A nanobody against Protein Veg

The nanobody covers a surface of Protein Veg, from Bacillota, made up of helical segments, a loop and a strand near the C-terminus. Hydrophobic side chains lie across this surface alongside a lysine and a glutamate. All structures and binding effects here are computed, and only experiments could confirm them.

Target sequence: MATENTLLKIKKSIEPYVGKRVKIKANRGRKKIFEQEGILEKVYPSIFVVRVEEAPDSIRRISYSYSDILTETVQLMPCPKEKSAN

Starting nanobody: QLQLQESGPGLVKPSETLSLTCTVSGGSISIFGYYWGWIRQPPGKGLEWIGHILPYDGPEYNPSLENRVTISVDTSKNQFSLKLSSVTAADTAVYYCARRNLLKSNPLDFDVRGQGTLVTVSS

A model of the two together, with the target as the first chain:
């Protein structure tokens, strides 16, 4: 019950960012920080999907659970509004 | 590494508003999955949770204080703040800002805390 309420809070908080750019930071241990930027493509009840363009014609979809955020395995954040096209 | 630092006046007159800012460095306040909160410790007493905020959702407050407390966030400055109105001598305490993972149901079970700042309510 507490875990379900917590997952719903995270899902509700990121859901408005579907279609928008986000940054992912993953701590792989021993100070190895892995950073990626992408588009938050979809949210589901227990996972979310980020679409990452690794090269001009190379698109990869990576799924994370909300538990990954809660255990600090992964940090998710909105990208700064800086450098948006006008 | 993530660091939190409280700032604001150390002396506040009775009936006025106590105003503090927490500056976050070494990390972003915008990350999902964490509460950003305020706690206090009156002299010789235990810790008391004041409230917390999710930058993308909103604040929650201790029911005993909720009619006098406002917590807000400024993501562009990587800061969040506390305003406590109508203060009395009972509000004299060391005030701390803190971050807490959403998995932690106890509001005093924070994972990062500032050093604290003494605020005295006195004429």
């Amino acid at each position: 019950m507490a875990t379900e309420n917590t997952l719903l809070k995270i899902k509700k908080s990121i859901e408005p960012y579907v279609g928008k750019r986000v940054k992912i930071k993953a701590n792989r241990g021993r100070k190895k920080i892995f950073e990626q930027e992408g588009i938050l493509e979809k949210v589901y009840p227990s996972i979310f999907v980020v679409r990452v363009e690794e090269a001009p014609d190379s698109i990869r979809r990576i799924s994370y659970s909300y538990s990954d955020i809660l255990t600090e395995t992964v940090q998710l954040m909105p990208c700064p509004k800086e450098k948006s096209a006008n | 590494q993530l660091q939190l630092q409280e700032s604001g006046p150390g002396l506040v007159k009775p009936s006025e508003t106590l105003s503090l800012t927490c500056t976050v460095s070494g990390g972003s306040i915008s990350i999902f999955g964490y509460y950003w909160g305020w706690i206090r410790q009156p002299p010789g007493k235990g810790l008391e949770w004041i409230g917390h905020i999710l930058p993308y959702d909103g604040p929650e407050y201790n029911p005993s204080l909720e009619n006098r407390v406002t917590i807000s966030v400024d993501t562009s400055k990587n800061q969040f703040s506390l305003k406590l109105s109508s203060v009395t001598a009972a509000d004299t305490a060391v005030y701390y800002c803190a971050r807490r993972n959403l998995l932690k149901s106890n509001p005093l079970d924070f994972d990062v805390r500032g050093q604290g700042t003494l605020v005295t309510v006195s004429s």

Numbering is sequential along each chain and follows no antibody scheme. At the start, binder F32 in CDR1 sits between the target's helical S13, I14 and Y17 and its strand residues L76 to P78. CDR2 approaches target K9 and S13, while CDR3 meets target I10, L70 and E72. All replacements are in the binder.

Mutant 1. The replacements are S to G at position 30 and I to T at position 31, in CDR1. S30 grazes target L76, M77 and P78, and I31 rests on target Q75 and M77. Predicted binding is greatly improved, and both are carried forward. G30 remains peripheral and T31 rests only on Q75, so the contacts do not explain the gain.

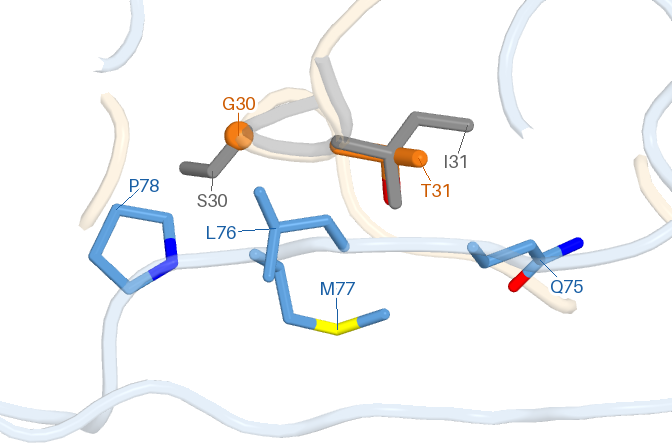
S to G at position 30 and I to T at position 31, with old side chains gray, new ones orange and target Q75 to P78 blue. Dashes in these pictures mark polar contacts in a single prediction; some don't hold up in repeat predictions, and the text doesn't count them.

Mutant 2. Y to H at position 34 comes with L to W at position 54, in CDR2. Y34 lies against target E72 and hydrogen-bonds to it, while L54 skims target K9. The modelled interface deteriorates sharply, and the pair is dropped. H34 keeps the E72 contacts, and W54 meets target K9 and S13. Tryptophan may crowd the helix, or histidine may be a poorer partner for E72.

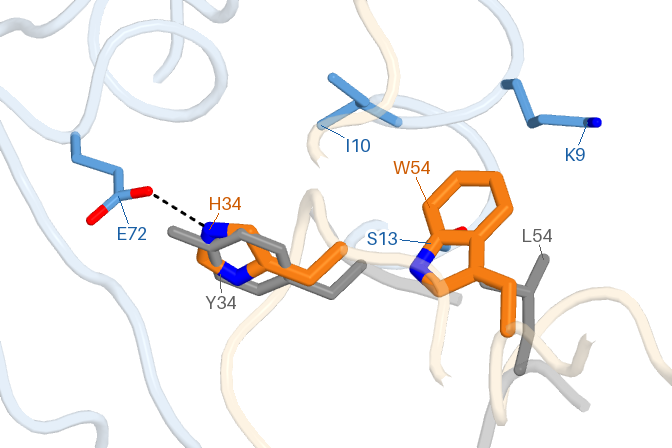
Y to H at position 34 and L to W at position 54, with target K9, S13 and E72.

Mutant 3. This combines T to Q at position 31 with N to Y at position 101, in CDR3. T31 contacts target Q75, and N101 hydrogen-bonds to the backbone of target L70. The pair is expected to hurt badly and is discarded. No reliable binding arrangement emerges, possibly because a ring cannot fit where the small amide meets the backbone.

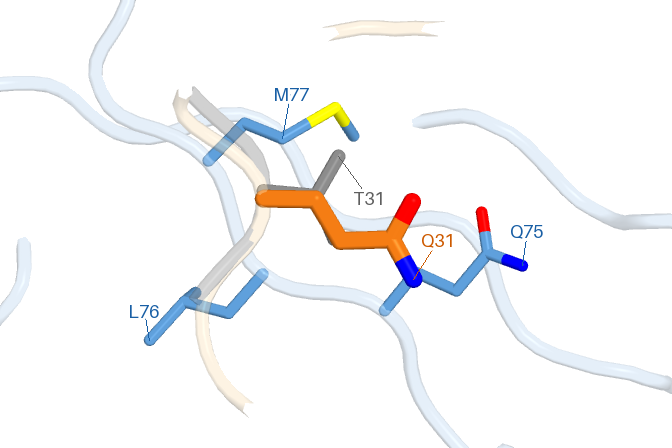
T to Q at position 31, with target Q75, L76 and M77.

Mutant 4. G to S at position 30 accompanies L to R at position 103, in CDR3. G30 brushes the target strand, and L103 leans on target L70. Predicted binding is improved, making this the best design so far. S30 now rests on target P78, while R103 stays against L70 and hydrogen-bonds to its backbone. Arginine's long stem and polar tip plausibly suit this spot, though either replacement could contribute.

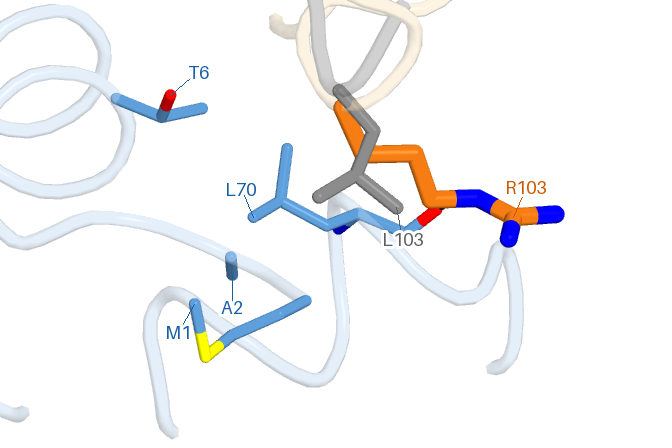
L to R at position 103, with target M1, A2, T6 and L70.

Mutant 5. The replacements are T to I at position 31 and G to E at position 58. T31 now only brushes target Q75, L76 and M77, and G58 in CDR2 has no lasting target contact. Predicted binding is essentially unchanged, and neither is kept. I31 sits against Q75 and M77, apparently to little benefit, while E58 finds no steady partner.

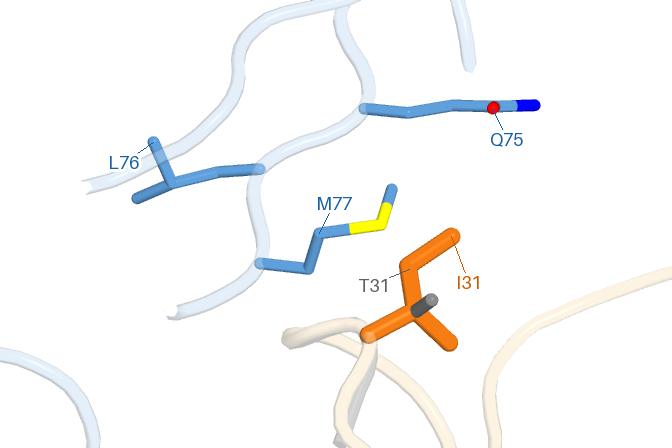
T to I at position 31, with target Q75, L76 and M77.

Mutant 6. F to L at position 32 is paired with R to Y at position 103. F32 nestles among target S13, I14, Y17, L76, M77 and P78, sharing a backbone hydrogen bond with L76, and R103 holds target L70. The mutant underperforms severely in silico and is dropped. It has no dependable placement, perhaps because leucine cannot fill the space left by the ring.

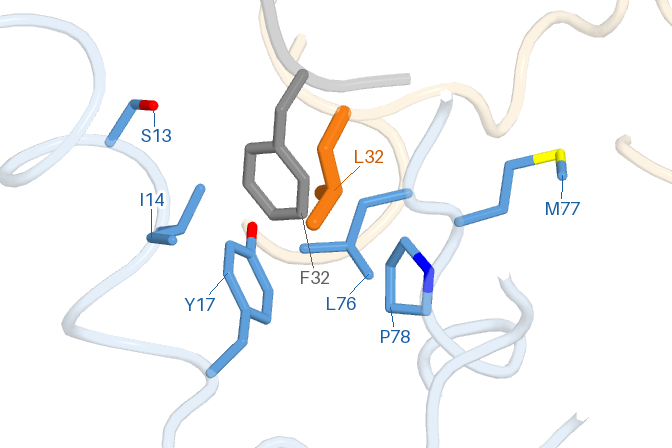
F to L at position 32, with target S13, I14, Y17 and L76 to P78.

Mutant 7. Here F to L at position 32 comes with R to W at position 103. F32 bridges the target's helix and strand, and R103 bonds to the backbone of target L70. Predicted binding is greatly reduced, and neither is retained. The complex is again uncertain. The shared leucine is a likely cause, but both mutants also put an aromatic residue at 103.

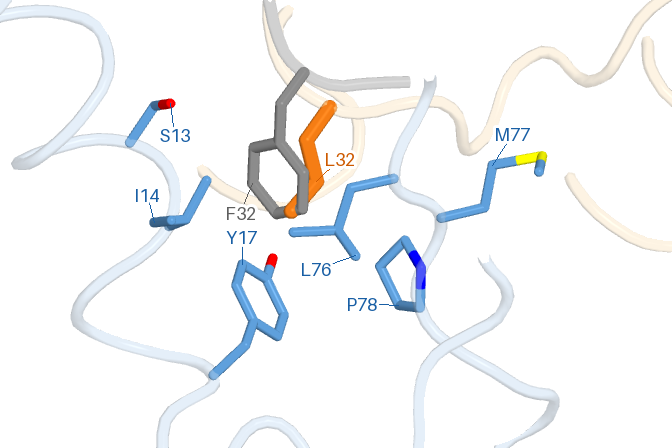
F to L at position 32, among target I14, Y17, L76 and their neighbours.

Mutant 8. T to Q at position 31 joins N to W at position 101. T31 grazes the target strand, and N101 now hydrogen-bonds to target E72 as well as the L70 backbone. The combination is expected to hurt greatly and is set aside. The binder cannot be placed reliably. As in mutant 3, bulk at 101 is a plausible cause, although Q31 is present both times.

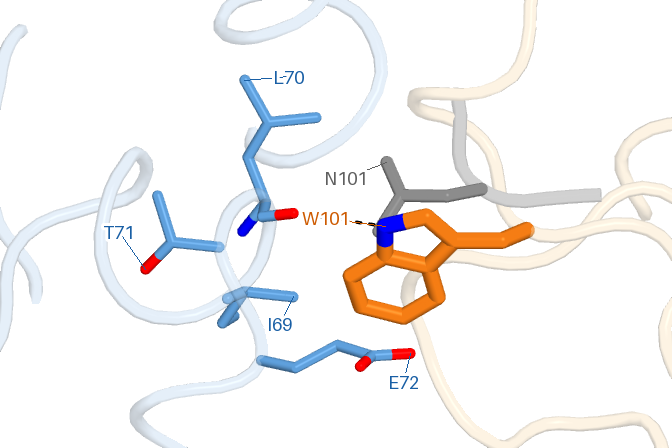
N to W at position 101, with target I69 to E72.

Mutant 9. The replacements are P to G at position 55, in CDR2, and R to L at position 103. P55 has no stable target contact, while R103 lies on target L70 and bonds to its backbone. The modelled interface deteriorates, so P55 and R103 stay. L103 touches L70 without the hydrogen bond, and binder Y56 and L102 gain packing against target P16 and I10, respectively. The lost bond or a looser CDR2 may outweigh those gains.

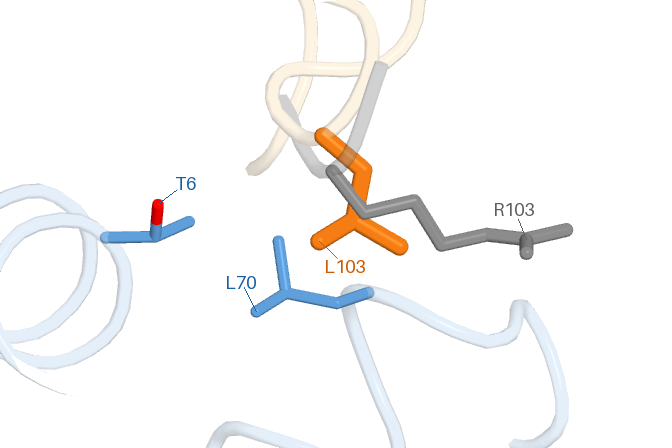
R to L at position 103, with target T6 and L70.

Mutant 10. T to F at position 31 comes with R to I at position 103. T31 skims the target strand, and R103 engages target L70. In silico the mutant roughly matches the best design so far, which stands. F31 spreads over target K25, Q75, L76 and M77, I103 moves to target M1 and A2, and binder S30 shifts from target P78 to M77. The new packing may offset what is lost at L70.

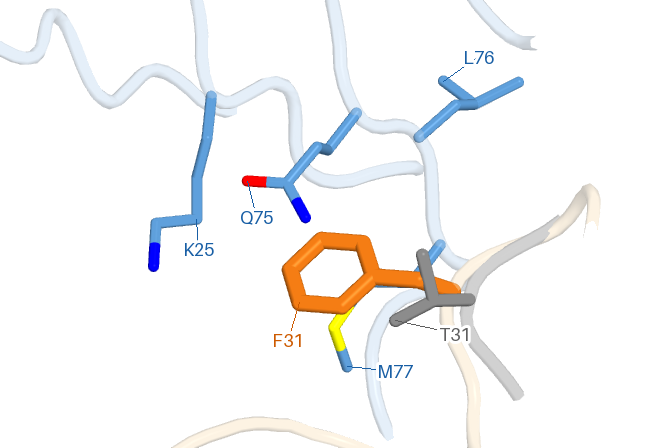
T to F at position 31, with target K25 and Q75 to M77.

Mutant 11. This pairs T to P at position 31 with N to S at position 101. T31 lightly meets the target strand, and N101 bonds to target L70 and E72. Predicted binding is much reduced, and both are discarded. P31 rests on target Q75 and M77, S101 hardly reaches L70, and binder S30 loses its packing against target P78. Serine may be too short for asparagine's bonds, and proline may distort CDR1.

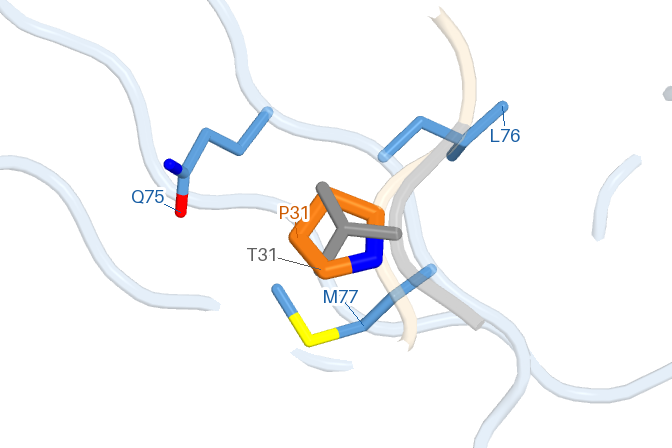
T to P at position 31, with target Q75, L76 and M77.

Mutant 12. CDR2 receives L to E at position 54 and Y to V at position 56. L54 grazes target K9 and S13, and Y56 lies against target Y17 and P78. Predicted binding is about the same, and the pair is not adopted. E54 contacts K9 without an evident salt bridge, while V56 meets target K12 and S13. This edge seems to accept alternative packing.

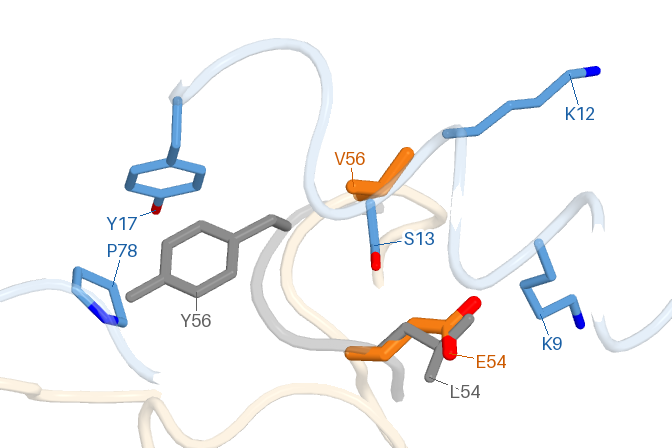
L to E at position 54 and Y to V at position 56, with target K9, K12, S13, Y17 and P78.

Mutant 13. G to K at position 33 accompanies D to Y at position 57. G33 in CDR1 just reaches target I69, and D57 in CDR2 has no steady target partner. This mutant underperforms by a wide margin in silico and is dropped. With no trustworthy arrangement, contacts cannot explain why, though a long side chain next to binder F32 might disrupt the loop's fit.

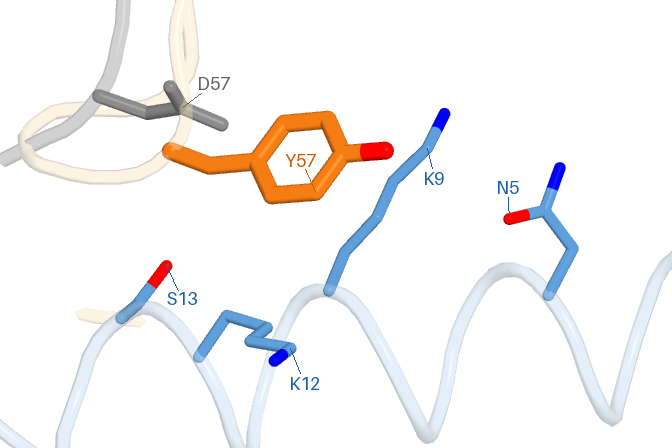
D to Y at position 57, with target N5, K9, K12 and S13.

Mutant 14. The replacements are Y to L at position 35 and N to L at position 101. Y35 hydrogen-bonds to target K9, and N101 to target L70 and E72. The modelled interface deteriorates greatly, and neither is kept. L35 loses steady contact, and L101 merely rests against E72. Leucine side chains cannot hydrogen-bond, which probably costs at one or both sites.

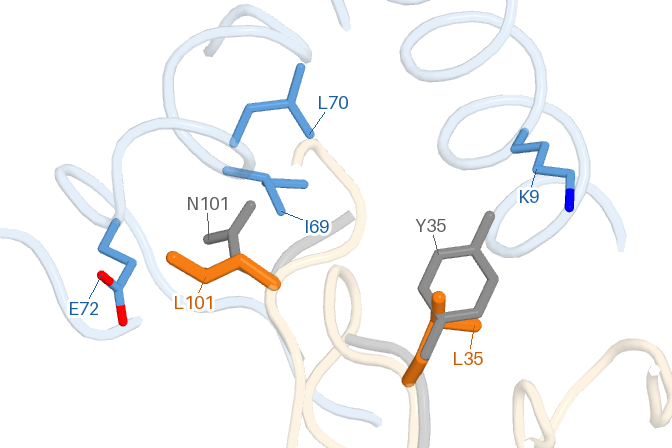
Y to L at position 35 and N to L at position 101, with target K9, L70 and E72.

Mutant 15. CDR3 receives L to A at position 102 and R to A at position 103. L102 brushes target T6, K9, I10 and L70, and R103 bonds to the L70 backbone. The pair is expected to hurt severely and is left behind. A102 still grazes T6, I10 and L70, while A103 touches L70 without the bond. Methyl groups probably cover this partly hydrophobic patch too thinly.

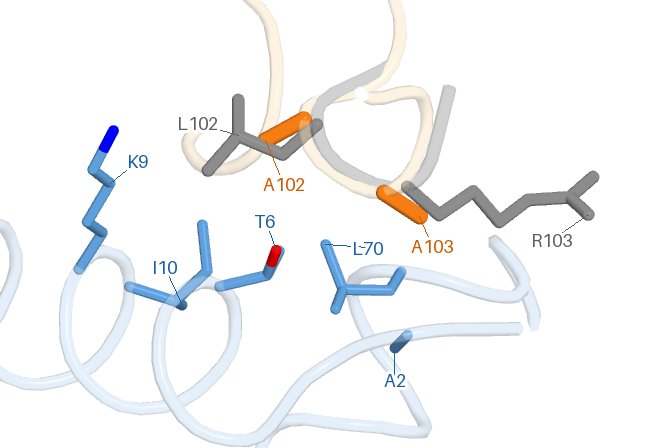
L to A at position 102 and R to A at position 103, with target T6, K9, I10 and L70.

Mutant 16. T to I at position 31 comes with D to E at position 109. T31 skims the target strand, and D109 in CDR3 makes no persistent target contact. Predicted binding is practically unchanged, and neither is carried forward. I31 again lies on target Q75 and M77, and E109 stays unengaged, suggesting that both positions accept these exchanges.

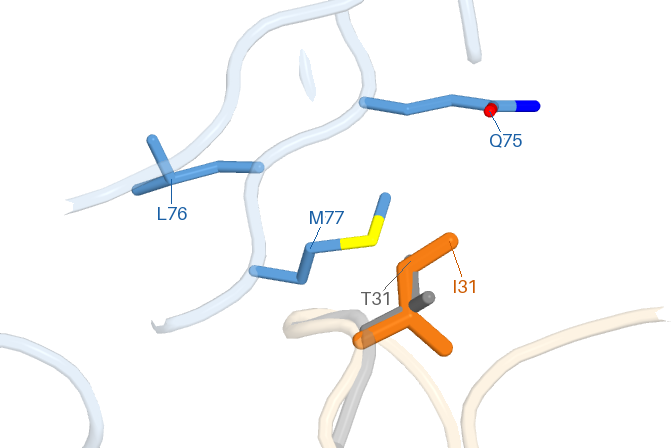
T to I at position 31, beside target Q75 to M77.

The best design overall is mutant 4: QLQLQESGPGLVKPSETLSLTCTVSGGSISTFGYYWGWIRQPPGKGLEWIGHILPYDGPEYNPSLENRVTISVDTSKNQFSLKLSSVTAADTAVYYCARRNLRKSNPLDFDVRGQGTLVTVSS

It differs from the start by I to T at position 31 and L to R at position 103. It far outperforms the start in silico, and its interface is predicted with moderate confidence.

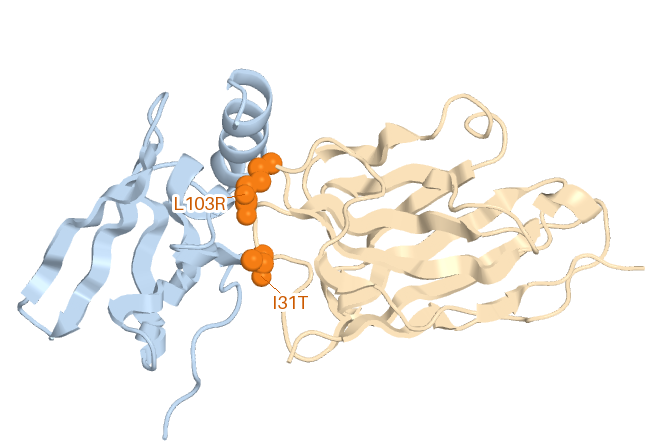
The final complex, with the target pale blue, the binder pale orange and side chains that differ from the start as orange spheres.

Against this target, the predictions favor a phenylalanine at binder position 32, set between helix and strand with its backbone bonded to target L76. Around it they favor hydrogen-bonding side chains: binder Y34 for target E72, Y35 for target K9, and a compact asparagine at 101 for target E72 and the L70 backbone. Leucine at 102 and arginine at 103 appear to suit the L70 patch, although isoleucine at 103 does about as well when paired with F31. Binder position 31 seems to accept T, I or F, and positions 54, 56, 58 and 109 allow some variation.

The predictions disfavor designs that shrink binder F32, replace N101, put an aromatic residue at 103 or trim both 102 and 103 to alanine. They also disfavor H34 with W54, and K33 with Y57. Because every mutant pairs its replacements, preferences at single positions remain inferences.